The target is a bacterial phosphodiester glycosidase domain-containing protein.

Target sequence: MLERIAGIALTCLLISNNGLSSSAVKANDVARINGLPPIGKWMIAPDGTYAHWLGDSFEGKKLREPINIVIVDAVAKTADEARDRLTRACVQAGYPIRRGHSGGYHGFIGNKLWDQLPQQKDRAFSNEPFELTNNHGRLFGPASIDGKFWFTGSLSRERVAPLSKVKHAYVSFNQARDHFADALDQKSAYKKARFVKIDNALLGDTTCTTGDHDGVGILLEAEK

Starting minibinder sequence: MSEDNFDLTPDEFFALSKEERRAYIRLQAKEERRQMRAYGVDPGDEREFLREMFRKHDEEERRR

Backbone model:
């Protein structure tokens, strides 16, 4: 007796690839900001925990990776179009897809976790190769909310430390955020609209730090 | 995007000789320029592109 189970099994496998739950993000770690959907304060690691820098500790603490970019596209008509438009803008702004960066990260937007861009294995958007001091990051989305497509992002700057076991050292979240936003504003249709108080700087925490992050994101808005 | 043509780990890259690194940088530039064209971005003059990449790498090495 032959069963027609193969098609069902394939469908189940595709569904299981999105197995991370919005319940992994605590309510206090979701920012509520006028004019924006709910956004998570932190980048989410592949295992569903809050992401931290994989290198050495920073000043004796774990280095938590904040969301510091928000992007809205009211021009795109589909999620695929929104994704392609943003990827092109990143390449145009000097942030192409580059190797040397772990992948599988997520960001919380609205009511669920969203996969990273670039989607390629072990890639990030980066303004320089990994063997140079670089700004790099991942973007999350596109979340379709109220006729617009939303993304968030986590940008960081690192320097090369070849004598260390991790080969790289943290430099800055703010410098990477600012350079990325300026590059898109100058070289693409994505323009700086305003600063956004995400309130995601860890001040006085004894085990974690957000380094130089000031708790502020930059909102970029697509203008055609 | 091809992820296999020049996917060295950081450890593998830093084990290269200076001459090997420069050859790898030329391959990186070729891949970056290919990616730019695939997304409709003009990468500009190849000689100037390579000169700038080598300048950045020389500057980074001097900082070390």
């Amino acid at each position: 007796m032959l069963e027609r189970i193969a098609g069902i099994a394939l469908t189940c496998l595709l569904i299981s690839n999105n197995g991370l739950s919005s319940s992994a993000v605590k309510a206090n770690d979701v920012a509520r900001i006028n004019g924006l959907p709910p956004i998570g304060k932190w980048m989410i690691a592949p295992d569903g925990t809050y992401a931290h820098w994989l290198g050495d500790s920073f000043e004796g603490k774990k280095l938590r990776e904040p969301i510091n970019i928000v992007i809205v596209d009211a021009v795109a008509k589909t999620a695929d179009e929104a994704r392609d438009r943003l990827t092109r803008a990143c390449v145009q702004a000097g942030y192409p897809i580059r190797r040397g960066h772990s992948g599988g990260y997520h960001g919380f937007i609205g009511n669920k976790l969203w996969d990273q861009l670039p989607q390629q294995k072990d890639r990030a958007f980066s303004n320089e190769p990994f063997e140079l001091t670089n700004n790099h990051g991942r973007l999350f989305g596109p979340a379709s909310i109220d006729g617009k497509f939303w993304f968030t992002g986590s940008l960081s700057r690192e320097r090369v430390a070849p004598l260390s076991k991790v080969k790289h050292a943290y430099v800055s979240f703010n410098q990477a955020r600012d350079h990325f936003a300026d590059a898109l504003d100058q070289k693409s249709a994505y323009k700086k609209a305003r600063f956004v108080k995400i309130d995601n700087a860890l001040l006085g925490d004894t085990t974690c730090t957000t380094g130089d992050h000031d708790g502020v994101g930059i909102l970029l808005e697509a203008e055609k | 995007m091809s992820e296999d043509n020049f996917d060295l780990t950081p450890d593998e890259f830093f084990a290269l000789s200076k001459e090997e690194r420069r050859a790898y940088i030329r391959l990186q530039a070729k891949e970056e320029r290919r990616q730019m064209r695939a997304y409709g971005v003009d990468p500009g003059d190849e000689r100037e592109f390579l000169r700038e990449m080598f300048r950045k790498h020389d500057e980074e090495e001097r900082r070390r």

All structures here are computed rather than measured, so every effect on binding is a prediction.

The first trial makes the edit F13Y in the binder's first helix, and predicted affinity rises. Like the phenylalanine before it, Tyr13 lies against the target's Phe130 and Glu131. Its hydroxyl may suit this partly polar surface, though it forms no new hydrogen bond. Elsewhere, the binder's Pro10 gains contact with the target's His168, while binder Tyr24 lets go of target Arg99. The edit is carried forward.

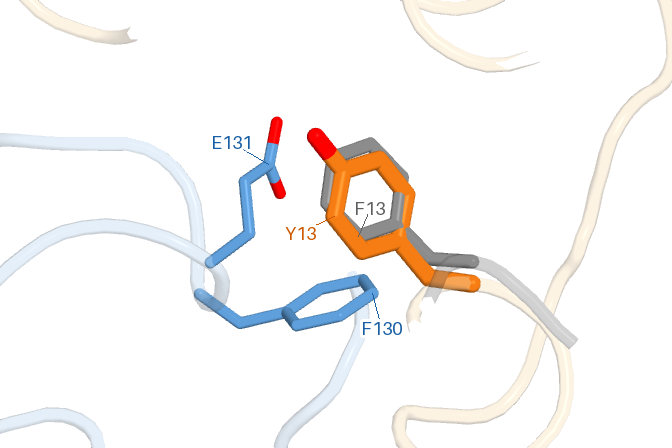
F13Y beside the target's Phe130 and Glu131, with the old side chain in gray, the new one in orange and target residues in blue. In every panel, a dashed line is a polar contact in that particular model; the text follows the consensus of the predictions, so the two can differ.

With E32F, in the second helix, the design underperforms in silico. The binder's Glu32 rests on the target's Pro96 and forms a salt bridge with Arg98. Phenylalanine preserves the proline contact but offers the arginine no charge, which probably accounts for some of the loss. The salt bridge between binder Asp7 and target Arg123 also disappears. Glu32 stays.

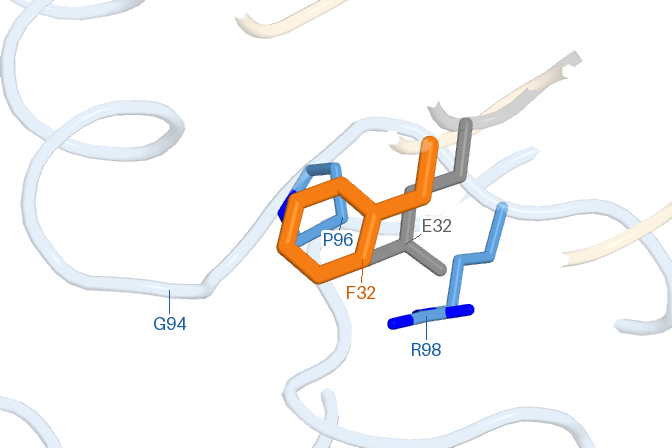
E32F with the target's Gly94, Pro96 and Arg98.

Y39D, farther along that helix, makes the modelled interaction much weaker. The tyrosine spreads across Thr87, Arg88 and Val91 on a target helix, whereas aspartate reaches only Val91. Besides covering less surface, it sets a charge against a nonpolar side chain, where giving up bound water is likely to be costly. The edit is dropped.

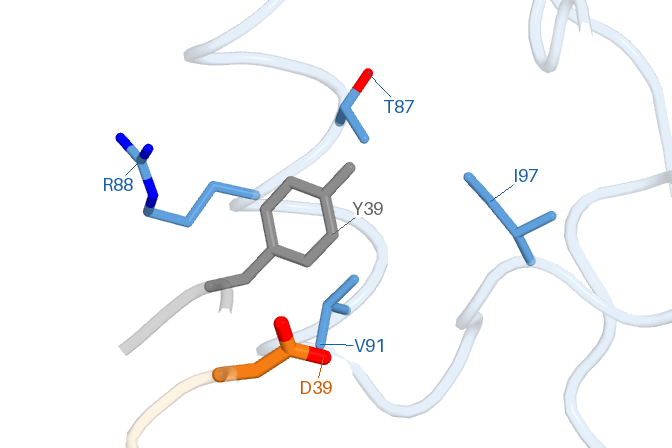
Y39D near the target's Thr87, Arg88, Val91 and Ile97.

The next trial reverses a charge in the third helix with E60K, and predicted affinity falls. The binder's Glu60 hydrogen-bonds to both the side chain and the backbone of the target's Thr133, with Leu132 and Val160 alongside. Lysine still touches those nonpolar neighbors but loses Thr133. Its amine cannot accept hydrogen bonds as a carboxylate does, a plausible reason for the decline. Glu60 is retained.

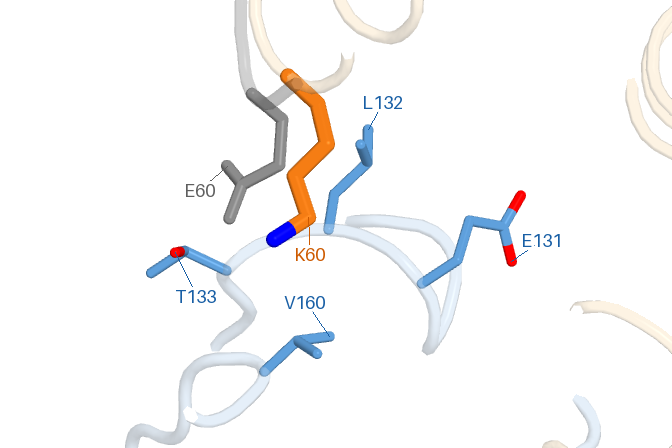
E60K among the target's Glu131, Leu132, Thr133 and Val160.

E32K and M53F together leave the binder far less likely to bind, by the model. No reliable bound arrangement emerges, so there are no new contacts to inspect. Lysine at position 32 would replace the salt bridge to the target's Arg98 with repulsion, while the binder's Met53 only grazes target Pro129 to begin with. The charge reversal is the natural suspect, but the edits cannot be separated, and neither is kept.

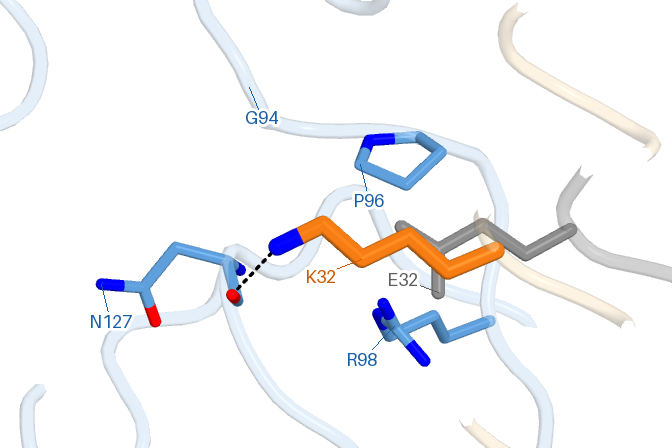
E32K, one edit of the pair, with the target's Gly94, Pro96, Arg98 and Asn127.

When Y13P and F14D enter the first helix, the modelled interaction gets weaker. The original rings cover the target's Phe130, Glu131, Val160 and Lys167. Their replacements merely brush the region of Ser164 and Lys165, and the binder shifts on the target, with its Pro10 leaving Lys167 and His168. Lost aromatic surface and a proline that disturbs the helix could both contribute. Both edits are discarded.

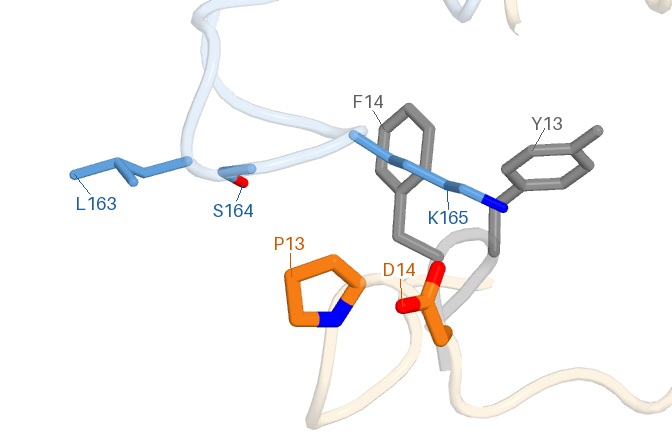
Y13P and F14D near the target's Leu163, Ser164 and Lys165, with the old binder laid onto the new pose.

L8K, in the binder's opening loop, leaves predicted affinity about the same. Leucine makes only glancing contact with the target's Phe130, and lysine is similarly remote from Phe130 and Arg99. The binder's Tyr24 regains its hydrogen bond to that arginine without evident benefit. Position 8 seems peripheral enough to accept either side chain, and the leucine remains.

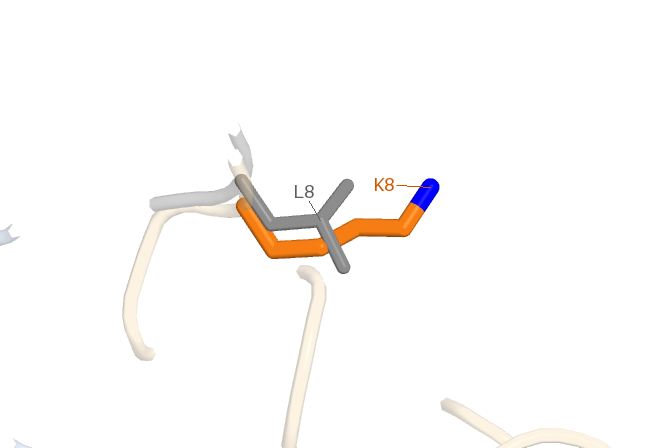
L8K, with no target residue close enough to be drawn.

The trial of Q28E, in the second helix, outperforms the best design so far in silico. Glutamine sits at the fringe of the target's Arg99 and Pro129. Glutamate, nearly identical in shape, forms a salt bridge with Arg99 and settles against Pro129. It also approaches the like charge of target Glu131, but attraction to the arginine appears to outweigh this. Glu28 joins Tyr13 in the design.

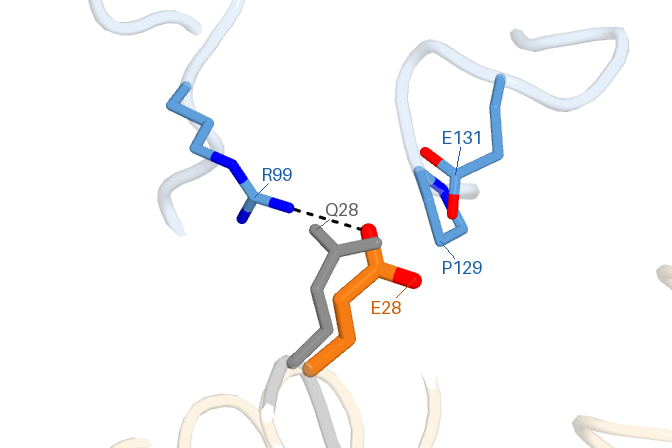
Q28E with the target's Arg99, Pro129 and Glu131.

Next come N5L in the opening loop and E31D in the second helix, and predicted affinity rises. Neither original residue has a lasting contact with the target. Leu5 now lies against the target's Arg99, whose long side chain offers some nonpolar surface, and Asp31 comes just within reach of Ile97 and Arg99. Either the packing or the nearby negative charge could help. Both edits are carried forward.

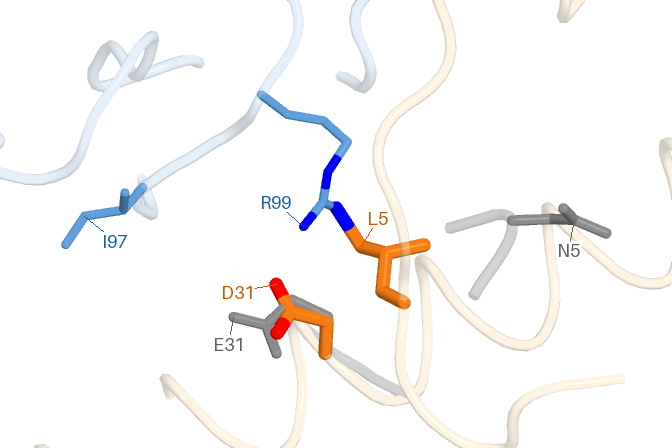
N5L and E31D near the target's Ile97 and Arg99, with the old binder laid onto the new pose.

Combining F6I with E28I makes the design less likely to bind, by the model. At binder position 6, either residue only skims the target's Arg99. Ile28 keeps the Pro129 contact and removes the like charge near target Glu131, yet binder Leu5 slips off Arg99. Losing an acid near that arginine may matter, although Glu28's salt bridge is no longer evident in the best design so far, and F6I may share responsibility. The pair is set aside.

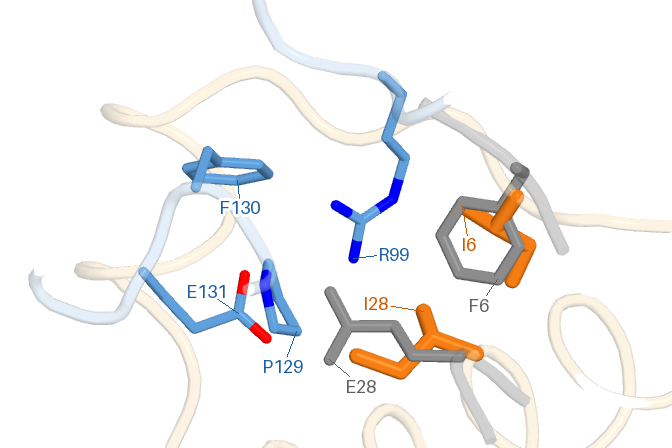
F6I and E28I with the target's Arg99, Pro129, Phe130 and Glu131.

L5D and H57N bring no real change in the modelled interaction. Asp5 gives up the leucine's contact with the target's Arg99. In the third helix, His57 touches the target's Glu131 and Leu132 and hydrogen-bonds to the glutamate, while Asn57 retains only Leu132. Unless the edits offset each other, neither the Leu5 contact nor this hydrogen bond is indispensable. The best design so far is unchanged.

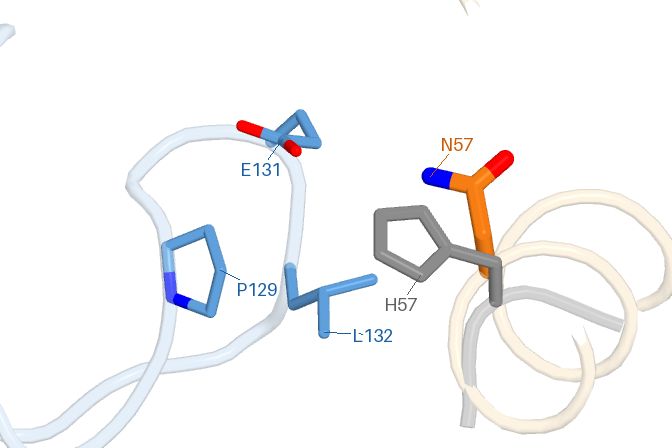
H57N, one edit of the pair, beside the target's Pro129, Glu131 and Leu132.

Predicted affinity falls with F6M and F14A. Methionine at binder position 6 remains as marginal to the target's Arg99 as phenylalanine was. The clearer difference is at position 14, where the ring spans the target's Glu131, Val160 and Lys167 and alanine holds none of them. That lost packing is the likelier cause, though it is not tested alone. Both phenylalanines stay.

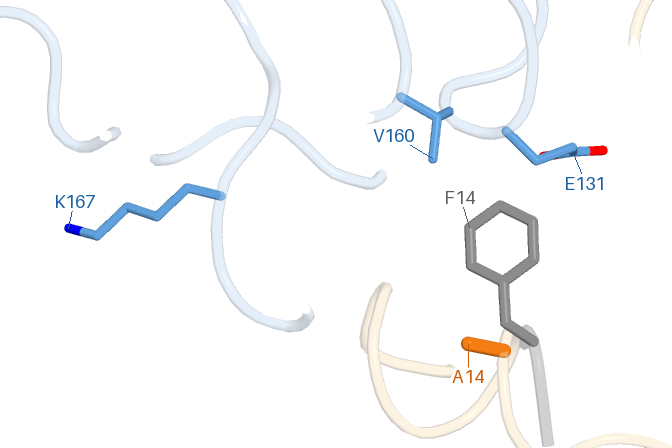
F14A, one edit of the pair, with the target's Glu131, Val160 and Lys167.

A design bearing F6Q and H57Y underperforms in silico. Gln6 remains at the edge of the target's Arg99. Tyr57 preserves the histidine's contacts, including the hydrogen bond to target Glu131, and adds Pro129. However, the binder's Pro10, Tyr13 and Phe14 lose contact with the target's His168, Phe130 and Glu131, respectively. The larger ring may gain its local fit at the first helix's expense, though an effect of F6Q cannot be excluded. Neither edit is adopted.

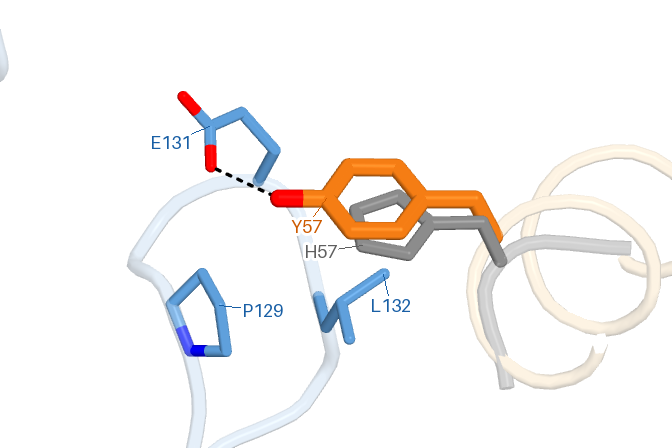
H57Y, one edit of the pair, against the target's Pro129, Glu131 and Leu132.

E28W weakens the modelled interaction. Where glutamate touches the target's Pro129, tryptophan extends over Arg99, Phe130 and Glu131. Meanwhile the binder's Leu5 and Asp7 lose their packing against Arg99, and its Glu32 leaves target Pro96. The bulky ring seems to displace useful contacts, and like isoleucine it removes a negative charge from the arginine's vicinity. Glu28 is kept.

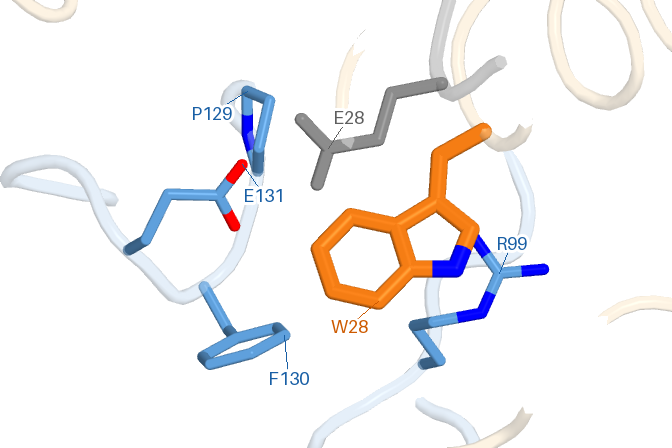
E28W among the target's Arg99, Pro129, Phe130 and Glu131.

With H57L alone, the binder is less likely to bind, by the model. Leucine keeps the contact with the target's Leu132 but loses the packing and hydrogen bond to Glu131, and binder Phe14 also parts from that glutamate. Asparagine lacked the same bond with no net penalty in its paired trial, so the trouble may be a wholly nonpolar group beside the target's carboxylate. His57 remains.

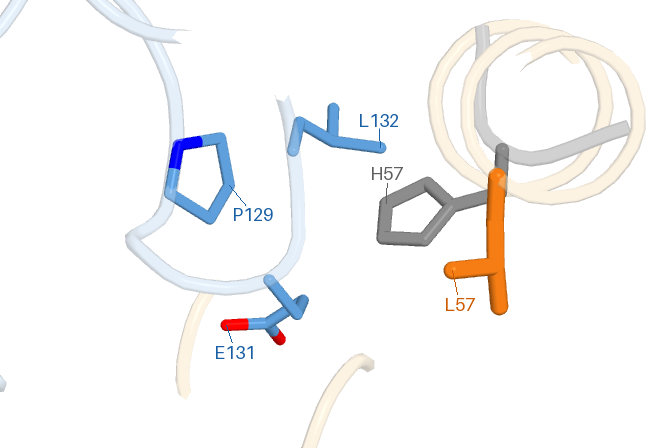
H57L beside the target's Pro129, Glu131 and Leu132.

Predicted affinity holds roughly steady after Y39S. Serine loses the target's Thr87 but still touches Arg88 and Val91, and the backbone hydrogen bond at this position switches from Arg88 to Gln92. The ring therefore appears dispensable, which suggests that aspartate's large penalty, on an earlier design, came more from its charge than from its small size. With nothing gained, Tyr39 stays.

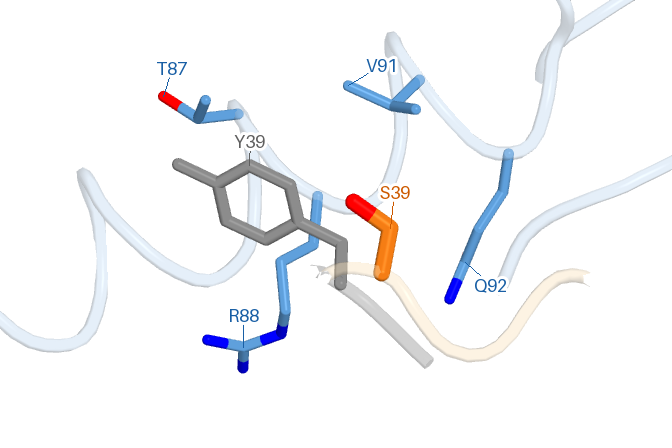
Y39S with the target's Thr87, Arg88, Val91 and Gln92.

Pairing Q35E in the second helix with H57F in the third makes the modelled interaction far weaker. Glu35 retains the glutamine's packing and backbone hydrogen bond with the target's Ile97, and adds Pro96. Phe57 loses target Glu131 and scarcely reaches Leu132. This echoes the leucine result, but a new charge beside nonpolar residues at position 35 could also be costly, so the large drop cannot be assigned to one edit. Both are left out.

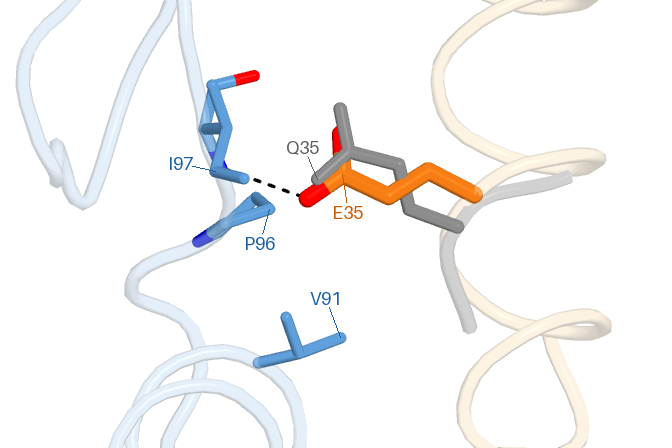
Q35E, one edit of the pair, near the target's Val91, Pro96 and Ile97.

The best design overall carries N5L, F13Y, Q28E and E31D. It far outperforms the starting design in silico, and its interface is predicted with confidence.

Final sequence: MSEDLFDLTPDEYFALSKEERRAYIRLEAKDERRQMRAYGVDPGDEREFLREMFRKHDEEERRR

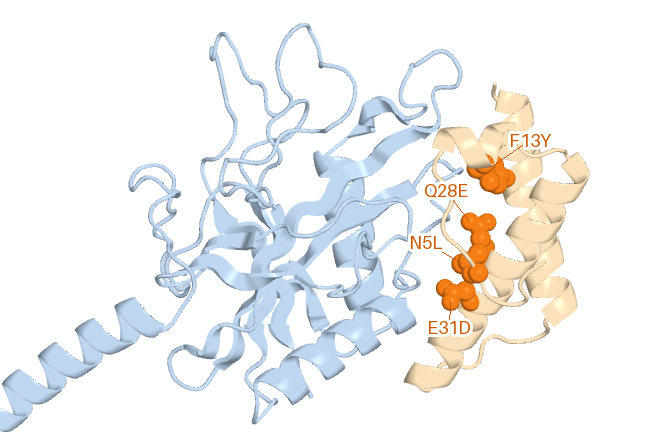
The final complex, with the target in pale blue, the binder in pale orange and side chains that differ from the start as orange spheres.

The predictions favor a binder that combines aromatic packing with well-placed acids. In the first helix, they favor tyrosine at position 13 against the target's Phe130 and Glu131, and a large nonpolar side chain such as Phe14 over the target's Val160 and Lys167. Glutamate is preferred at binder position 28 near target Arg99, at 32 opposite Arg98, and at 60, where it hydrogen-bonds to Thr133. Binder Asp7, Asp11 and Lys56 form further salt bridges, but their importance is untested. Leu5 and Asp31 are supported only as a pair.

Binder position 57 appears to need a modestly sized polar residue beside the target's Glu131, with histidine or perhaps asparagine serving. Position 39 accepts neutral tyrosine or serine against the target's Val91, and position 8 tolerates leucine or lysine. The models argue against aspartate at 39, lysine in place of the acids at 32 or 60, stripping the first helix of its rings, and bulky or nonpolar replacements at 28, 32 or 57, even where these touch more of the target.